A helical minibinder against a Hymenobacteraceae response regulator

The starting design is a 77-residue minibinder that lays its second and third helices against a response regulator from Hymenobacteraceae, possibly one domain of a larger protein.

Target sequence: MERIKCVLVVDDDHSANFITKKIISRVDCTEEVLVALNGAEALSILQERCVAGSTKPCPQLILLDVKMPVMDGFEFLRNYEMLALEESQKPVIIMLSTSTNPKDLQQAQEFHIGEFLNKPLRVSQLEQLLEKYFNLDPTSTLQESN

Starting design: NIEEKRKRFFKEMKKSIKKLRKELKKRGLLEKLSDEEFDSAMERFVSYLFIVVYEDDPEGIDFPEEILAEFVEELVQ

Predicted starting complex, target first:
Amino acid sequence: MERIKCVLVVDDDHSANFITKKIISRVDCTEEVLVALNGAEALSILQERCVAGSTKPCPQLILLDVKMPVMDGFEFLRNYEMLALEESQKPVIIMLSTSTNPKDLQQAQEFHIGEFLNKPLRVSQLEQLLEKYFNLDPTSTLQESN
Amino acid sequence: NIEEKRKRFFKEMKKSIKKLRKELKKRGLLEKLSDEEFDSAMERFVSYLFIVVYEDDPEGIDFPEEILAEFVEELVQ
């Protein structure tokens, strides 16, 4: 399977981060995985990598937890929008939560996120995201010639 | 049936965690974490791991002691 360049995992939960890194490694979907323990760390990474002249790839997929200390997922999204990234640099943002909460789902609709999913991220879900947003087909390594 | 598999999984993981905790304390490797922090992290880890393992092989849920040891090494680093 072809790989994207960079995935950013944003979650203060070390247990969740371990599992998510294992799932990403198992699918082998990306050249690099970065971990931020809160929204402020995630913003700092974007400000460093998603600028003209950066030698390091801008994250293409962000797996964003809702509840975190320092800066939570929604506060991150508000600040992320202020960065005004070029369209070609905008990551796909997937929010993750331990439970489906109608209030959080409604709040998430105010932002341009890809999807809102339950933790933990599963192999099948990651494969579906890669196919939908990056056109990477995990079930086929050989495409038809048309 | 899933509830019985979940109870058995958690019971076996608790046994392995107890042994590993004693080993780590004996070697002085748990100085950075309180007992409560360690227990909370392990409970979340076991809960997440069960869901992932159950999806992959619902009939043959094994007790992945190797993955547990790997997580603990990362946690105490």

The binder's second helix brings F45, Y48, I51 and V52 to a largely nonpolar target surface formed by F18, I19, I23 and P120, while its R44 and Y48 engage target D13. From the third helix, I67, E70, F71 and E74 surround target F18, and the two glutamates pair with target K22 and K21. All structures and outcomes here come from computer prediction, not laboratory measurement. Each candidate is made from, and compared with, the current lead, initially the starting design.

The first candidate combines I to M at position 51 with F to I at position 71, and ranks far lower. In the lead, binder I51 rests against target P120 and R122, and F71 against target S15 and F18. The candidate yields no reliable model of the complex, so its contacts cannot be read, and neither mutation can be blamed alone.

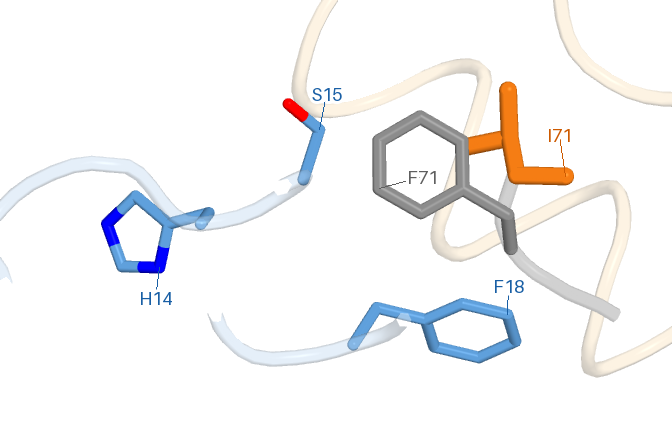
F to I at binder position 71 near target H14, S15 and F18, with the old side chain gray, the new one orange and target residues blue. Each close-up shows one of several predicted models, with close polar atoms joined by dashes; the text counts only contacts that most of the models share.

With Y to S at position 48, predicted affinity falls. The tyrosine hydrogen-bonds to target D13 and touches S15, A16, K119 and P120, whereas serine reaches only P120. Binder A41 also loses its backbone hydrogen bond to target S15. Serine keeps a hydroxyl, but apparently lacks the bulk and reach to fill this space.

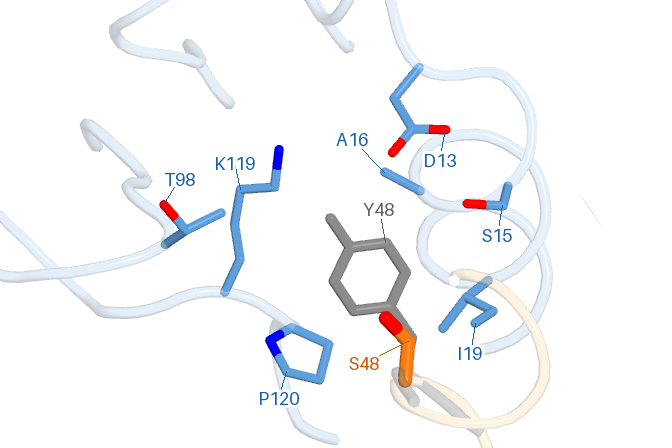
Y to S at position 48, with target D13, S15, A16, K119 and P120.

Pairing D to G at position 57 with I to L at position 61 gives a candidate that ranks higher. Neither original loop residue touches the target steadily, nor does the glycine, but L61 settles against target I23 and the arm of R26. Binder V52 gains contact with target I19, and D56 gains hydrogen bonds to the backbone of target V123 and S124. Leucine may fit better while glycine lets the loop adjust, though their effects are not separated. Both mutations pass into the current lead.

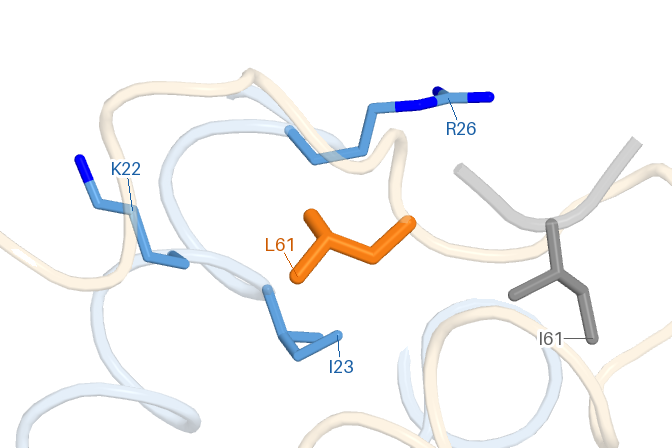
I to L at position 61, with the old binder laid onto the new pose beside target K22, I23 and R26.

F to L at position 71 is predicted to bind much more weakly. Leucine still meets target F18 but loses S15. Binder Y48 also parts from target D13 and S15, and the salt bridge from binder E74 to target K21 disappears. The broad aromatic ring seems to support its neighbors in a way that a smaller hydrophobic group cannot.

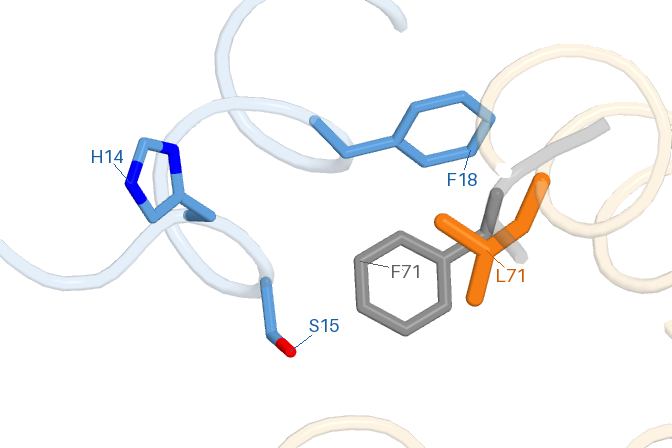
F to L at position 71, with target H14, S15 and F18.

A candidate carrying Y to S at position 48 and E to Q at position 70 underperforms badly in silico. S48 again retains only target P120, and binder A41 again loses its bond to target S15. Q70 stays against target F18 but trades the salt bridge with K22 for a hydrogen bond. The serine is already unfavorable alone, and the weaker pairing may add to the cost.

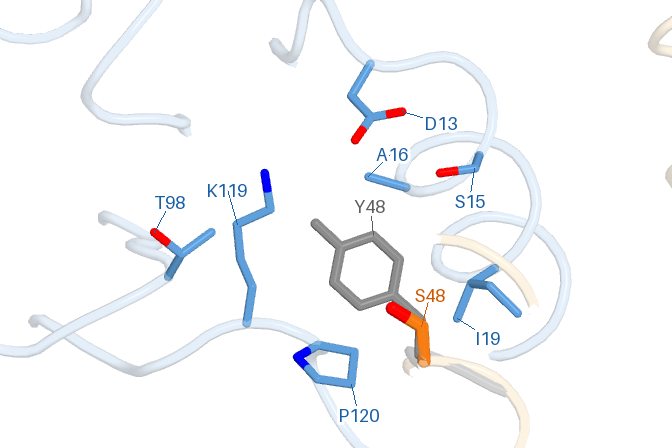
Y to S at position 48, shown with target D13, S15, A16 and P120.

E to K at position 70 ranks lower. Lysine preserves the contact with target F18 but cannot form a salt bridge with target K22, which is also positive. Farther away, binder D56 loses its hydrogen bonds to target S124, while Y48 gains target I19. The loss of charge pairing is the likeliest cause.

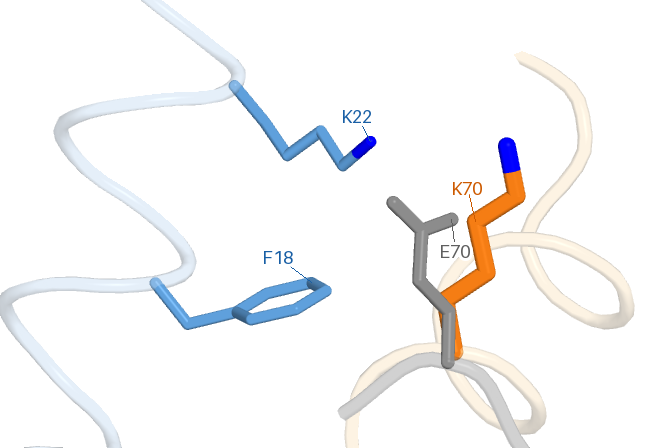
E to K at position 70, with target F18 and K22.

After D to N at position 56, predicted affinity is essentially unchanged, and the lead keeps its aspartate. Asparagine remains against target R122 but gives up the hydrogen bonds to V123 and S124. Binder I51 loses target R122, and F71 gains target H14. Either those hydrogen bonds contribute little or other adjustments offset them.

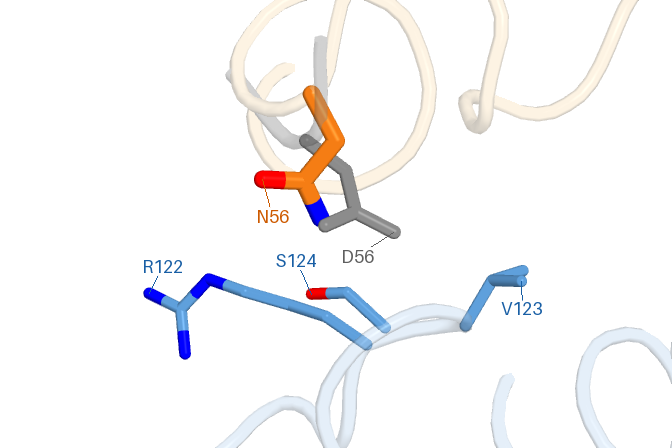
D to N at position 56, with target R122, V123 and S124.

Changing F to Y at position 45 lowers predicted affinity. The ring keeps target F18 and I19 but loses S15, and binder I51 slips away from target R122. The added hydroxyl makes no hydrogen bond to the target, so it plausibly crowds a site better suited to a nonpolar ring.

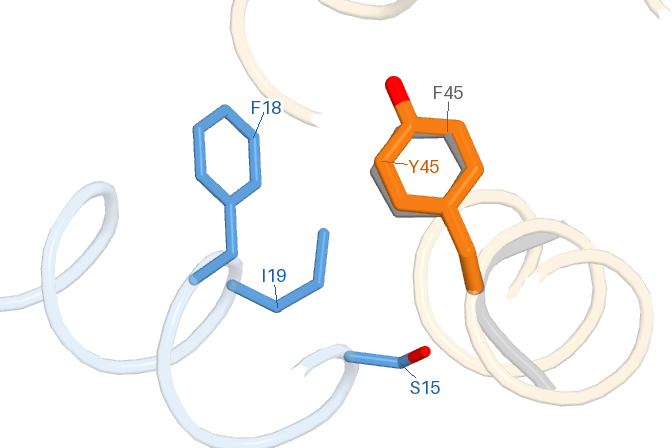
F to Y at position 45, with target S15, F18 and I19.

Together, D to S at position 56 and F to R at position 71 rank far lower. S56 only grazes target R122 and lacks the aspartate's hydrogen bonds. R71 touches target H14 and F18 and hydrogen-bonds to S15, but binder E74 loses its salt bridge to target K21. Since N56 sheds the same bonds without penalty, suspicion falls mainly on the flexible, charged arginine that replaces the ring.

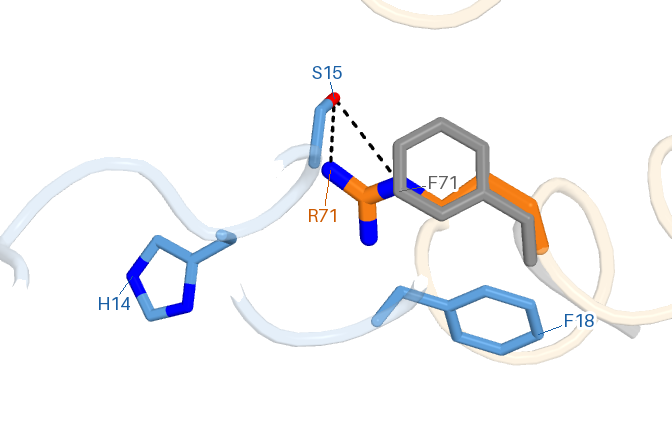
F to R at position 71, with target H14, S15 and F18.

The candidate with Y to E at position 48 and D to E at position 56 is predicted to bind more weakly. E48 keeps only its contact with target P120 and puts a negative charge near target D13, the tyrosine's hydrogen-bond partner. The longer E56 retains target R122 and a bond to S124, but not the bonds to the backbone. Binder A41, L49 and I51 also lose contacts. Repulsion and the missing ring probably both matter, though position 56 may contribute.

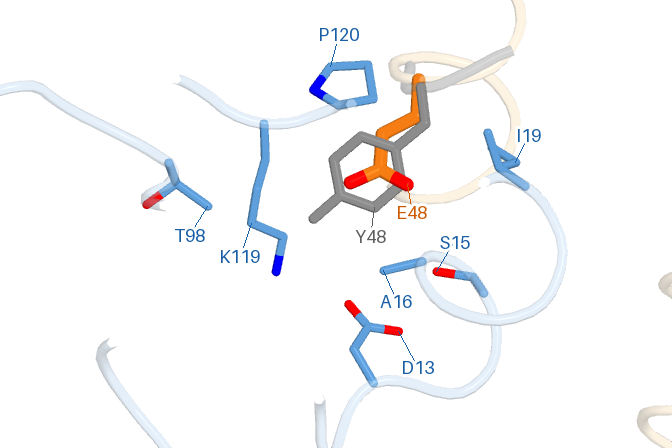
Y to E at position 48, with target D13, S15, A16 and P120.

E to Q at position 70 with E to M at position 74 underperforms in silico. Both new residues still touch target F18, but Q70 offers target K22 only a hydrogen bond, and M74 has no charge to pair with K21. Binder E59 no longer lies close to the like-charged target E127, yet any relief appears too small to offset losing both salt bridges.

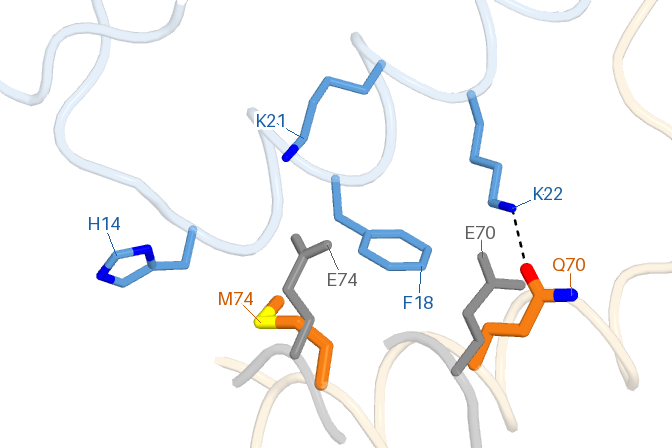
E to Q at position 70 and E to M at position 74, with target F18, K21 and K22.

Predicted affinity falls sharply with Y to W at position 48 and E to Y at position 70. Tryptophan covers target D13, S15, A16, K119 and P120 but makes no hydrogen bond to D13. Y70 touches target F18 without pairing with K22. Binder F71 and L75 gain target H14, while L49 loses target I19. Added aromatic surface seems a poor exchange for the two polar interactions, although each mutation's share is unknown.

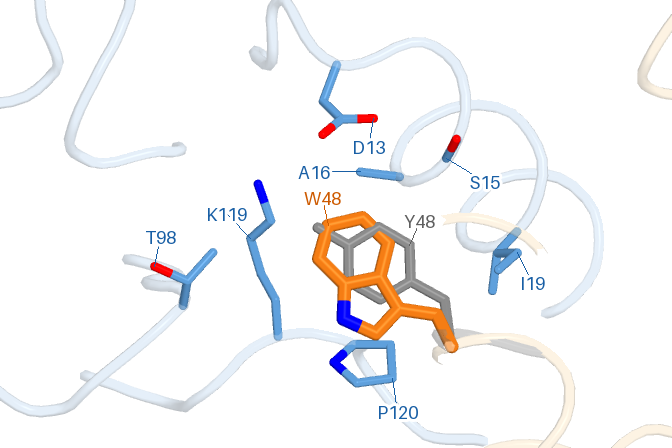
Y to W at position 48, with target D13, S15, A16, K119 and P120.

L to N at position 61, joined by F to M at position 71, ranks far lower. The mutations remove the leucine lying against target I23 and R26 and the ring lying against target S15 and F18. No dependable binding arrangement emerges, so there are no new contacts to explain the result.

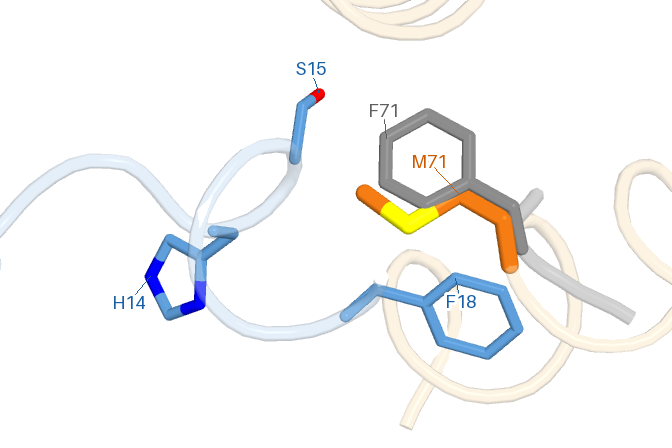
F to M at position 71, with target H14, S15 and F18.

E to Q at position 59 outperforms the lead in silico. The glutamate touches target V123 but holds its negative charge near target E127. Glutamine, similar in size and neutral, keeps V123, adds S124 and forms a hydrogen bond through its backbone to target R26. Removing the repulsion probably lets the loop sit closer. This candidate becomes the current lead.

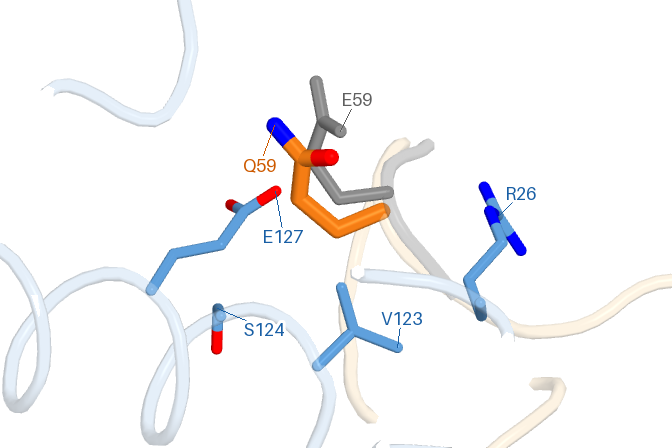
E to Q at position 59, with target R26, V123, S124 and E127.

With L to W at position 49 and D to Q at position 62, the design ranks lower. Tryptophan, like leucine, only brushes target I19, and Q62 loses the aspartate's faint contact with target R26. Binder L61 gains target V123 and F63 gains target I19 and K22, while F45 loses target S15. These mixed changes do not clearly explain the decline.

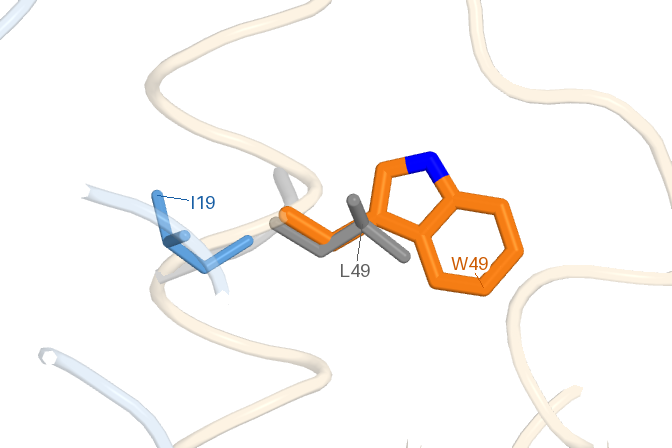
L to W at position 49, with target I19.

Combining L to F at position 49 and E to R at position 74 gives much weaker predicted binding. F49 remains marginal to target I19. R74 loses target F18 and replaces the salt bridge to K21 with a meeting of positive charges. Binder L61, F63 and F45 change contacts as in the previous candidate, and Q59 loses target R26 and V123. Charge reversal is a plausible main cause, but is not tested alone.

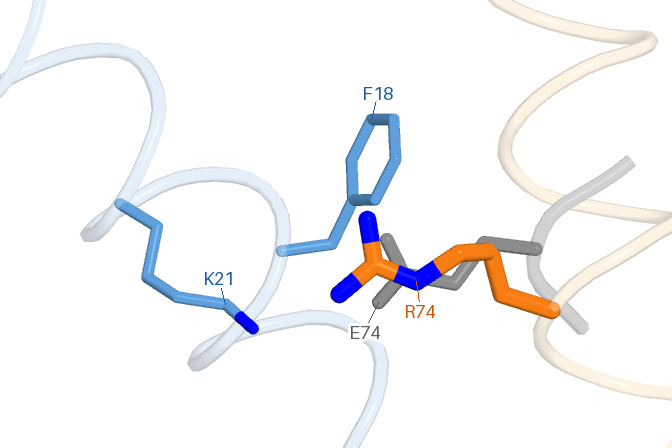
E to R at position 74, with target F18 and K21.

Q to K at position 59 with E to Q at position 70 ranks about level with the lead and is not carried forward. K59 keeps target V123 and S124 and forms a salt bridge with E127, but loses the backbone bond to R26. Q70 again makes only a hydrogen bond to target K22. Binder I67 gains target F18, and F45 loses target S15. Gains and losses may cancel, or each mutation may matter little.

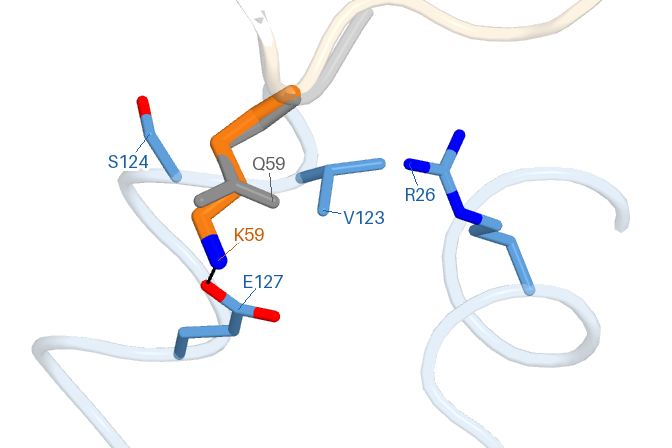
Q to K at position 59, with target R26, V123, S124 and E127.

F to L at position 71, now on the lead containing Q59, ranks far lower. Phenylalanine spans target H14, S15 and F18, whereas leucine meets only F18. Binder Y48 again loses target D13 and S15, strengthening the inference that the two aromatic residues work together.

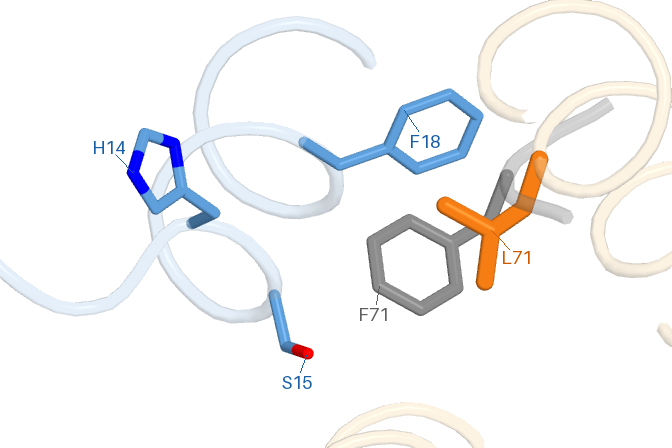
F to L at position 71, shown with target H14, S15 and F18.

The best design overall carries D to G at position 57, E to Q at position 59 and I to L at position 61, all in one loop. It ranks far higher than the start, and its interface is predicted with confidence.

Final design: NIEEKRKRFFKEMKKSIKKLRKELKKRGLLEKLSDEEFDSAMERFVSYLFIVVYEDGPQGLDFPEEILAEFVEELVQ

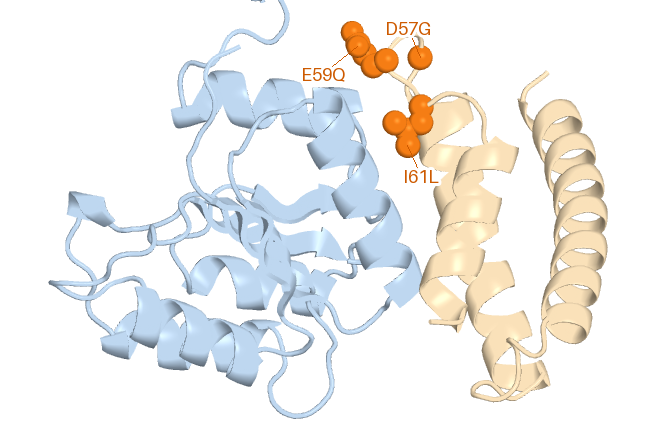
The final complex, with the target pale blue, the binder pale orange and side chains that differ from the start as orange spheres.

For this target, the predictions favor an aromatic core of binder F45, Y48 and F71 around target S15, F18 and P120. Position 48 does best with tyrosine, which both fills the space and bonds to target D13. Positions 45 and 71 do best with phenylalanine, and every candidate replacing F71 ranks far lower. At the rim, the predictions favor glutamates at 70 and 74 facing target K22 and K21, though glutamine at 70 is tolerated alongside K59. In the loop, they favor leucine at 61 against target I23 and R26, accompanied by G57, and a nonacidic residue such as glutamine at 59 near target E127. Position 56 accepts aspartate or asparagine. They argue against acids facing target D13 or E127, bases facing target K21 or K22, and added bulk at position 49, which gains no hold on target I19.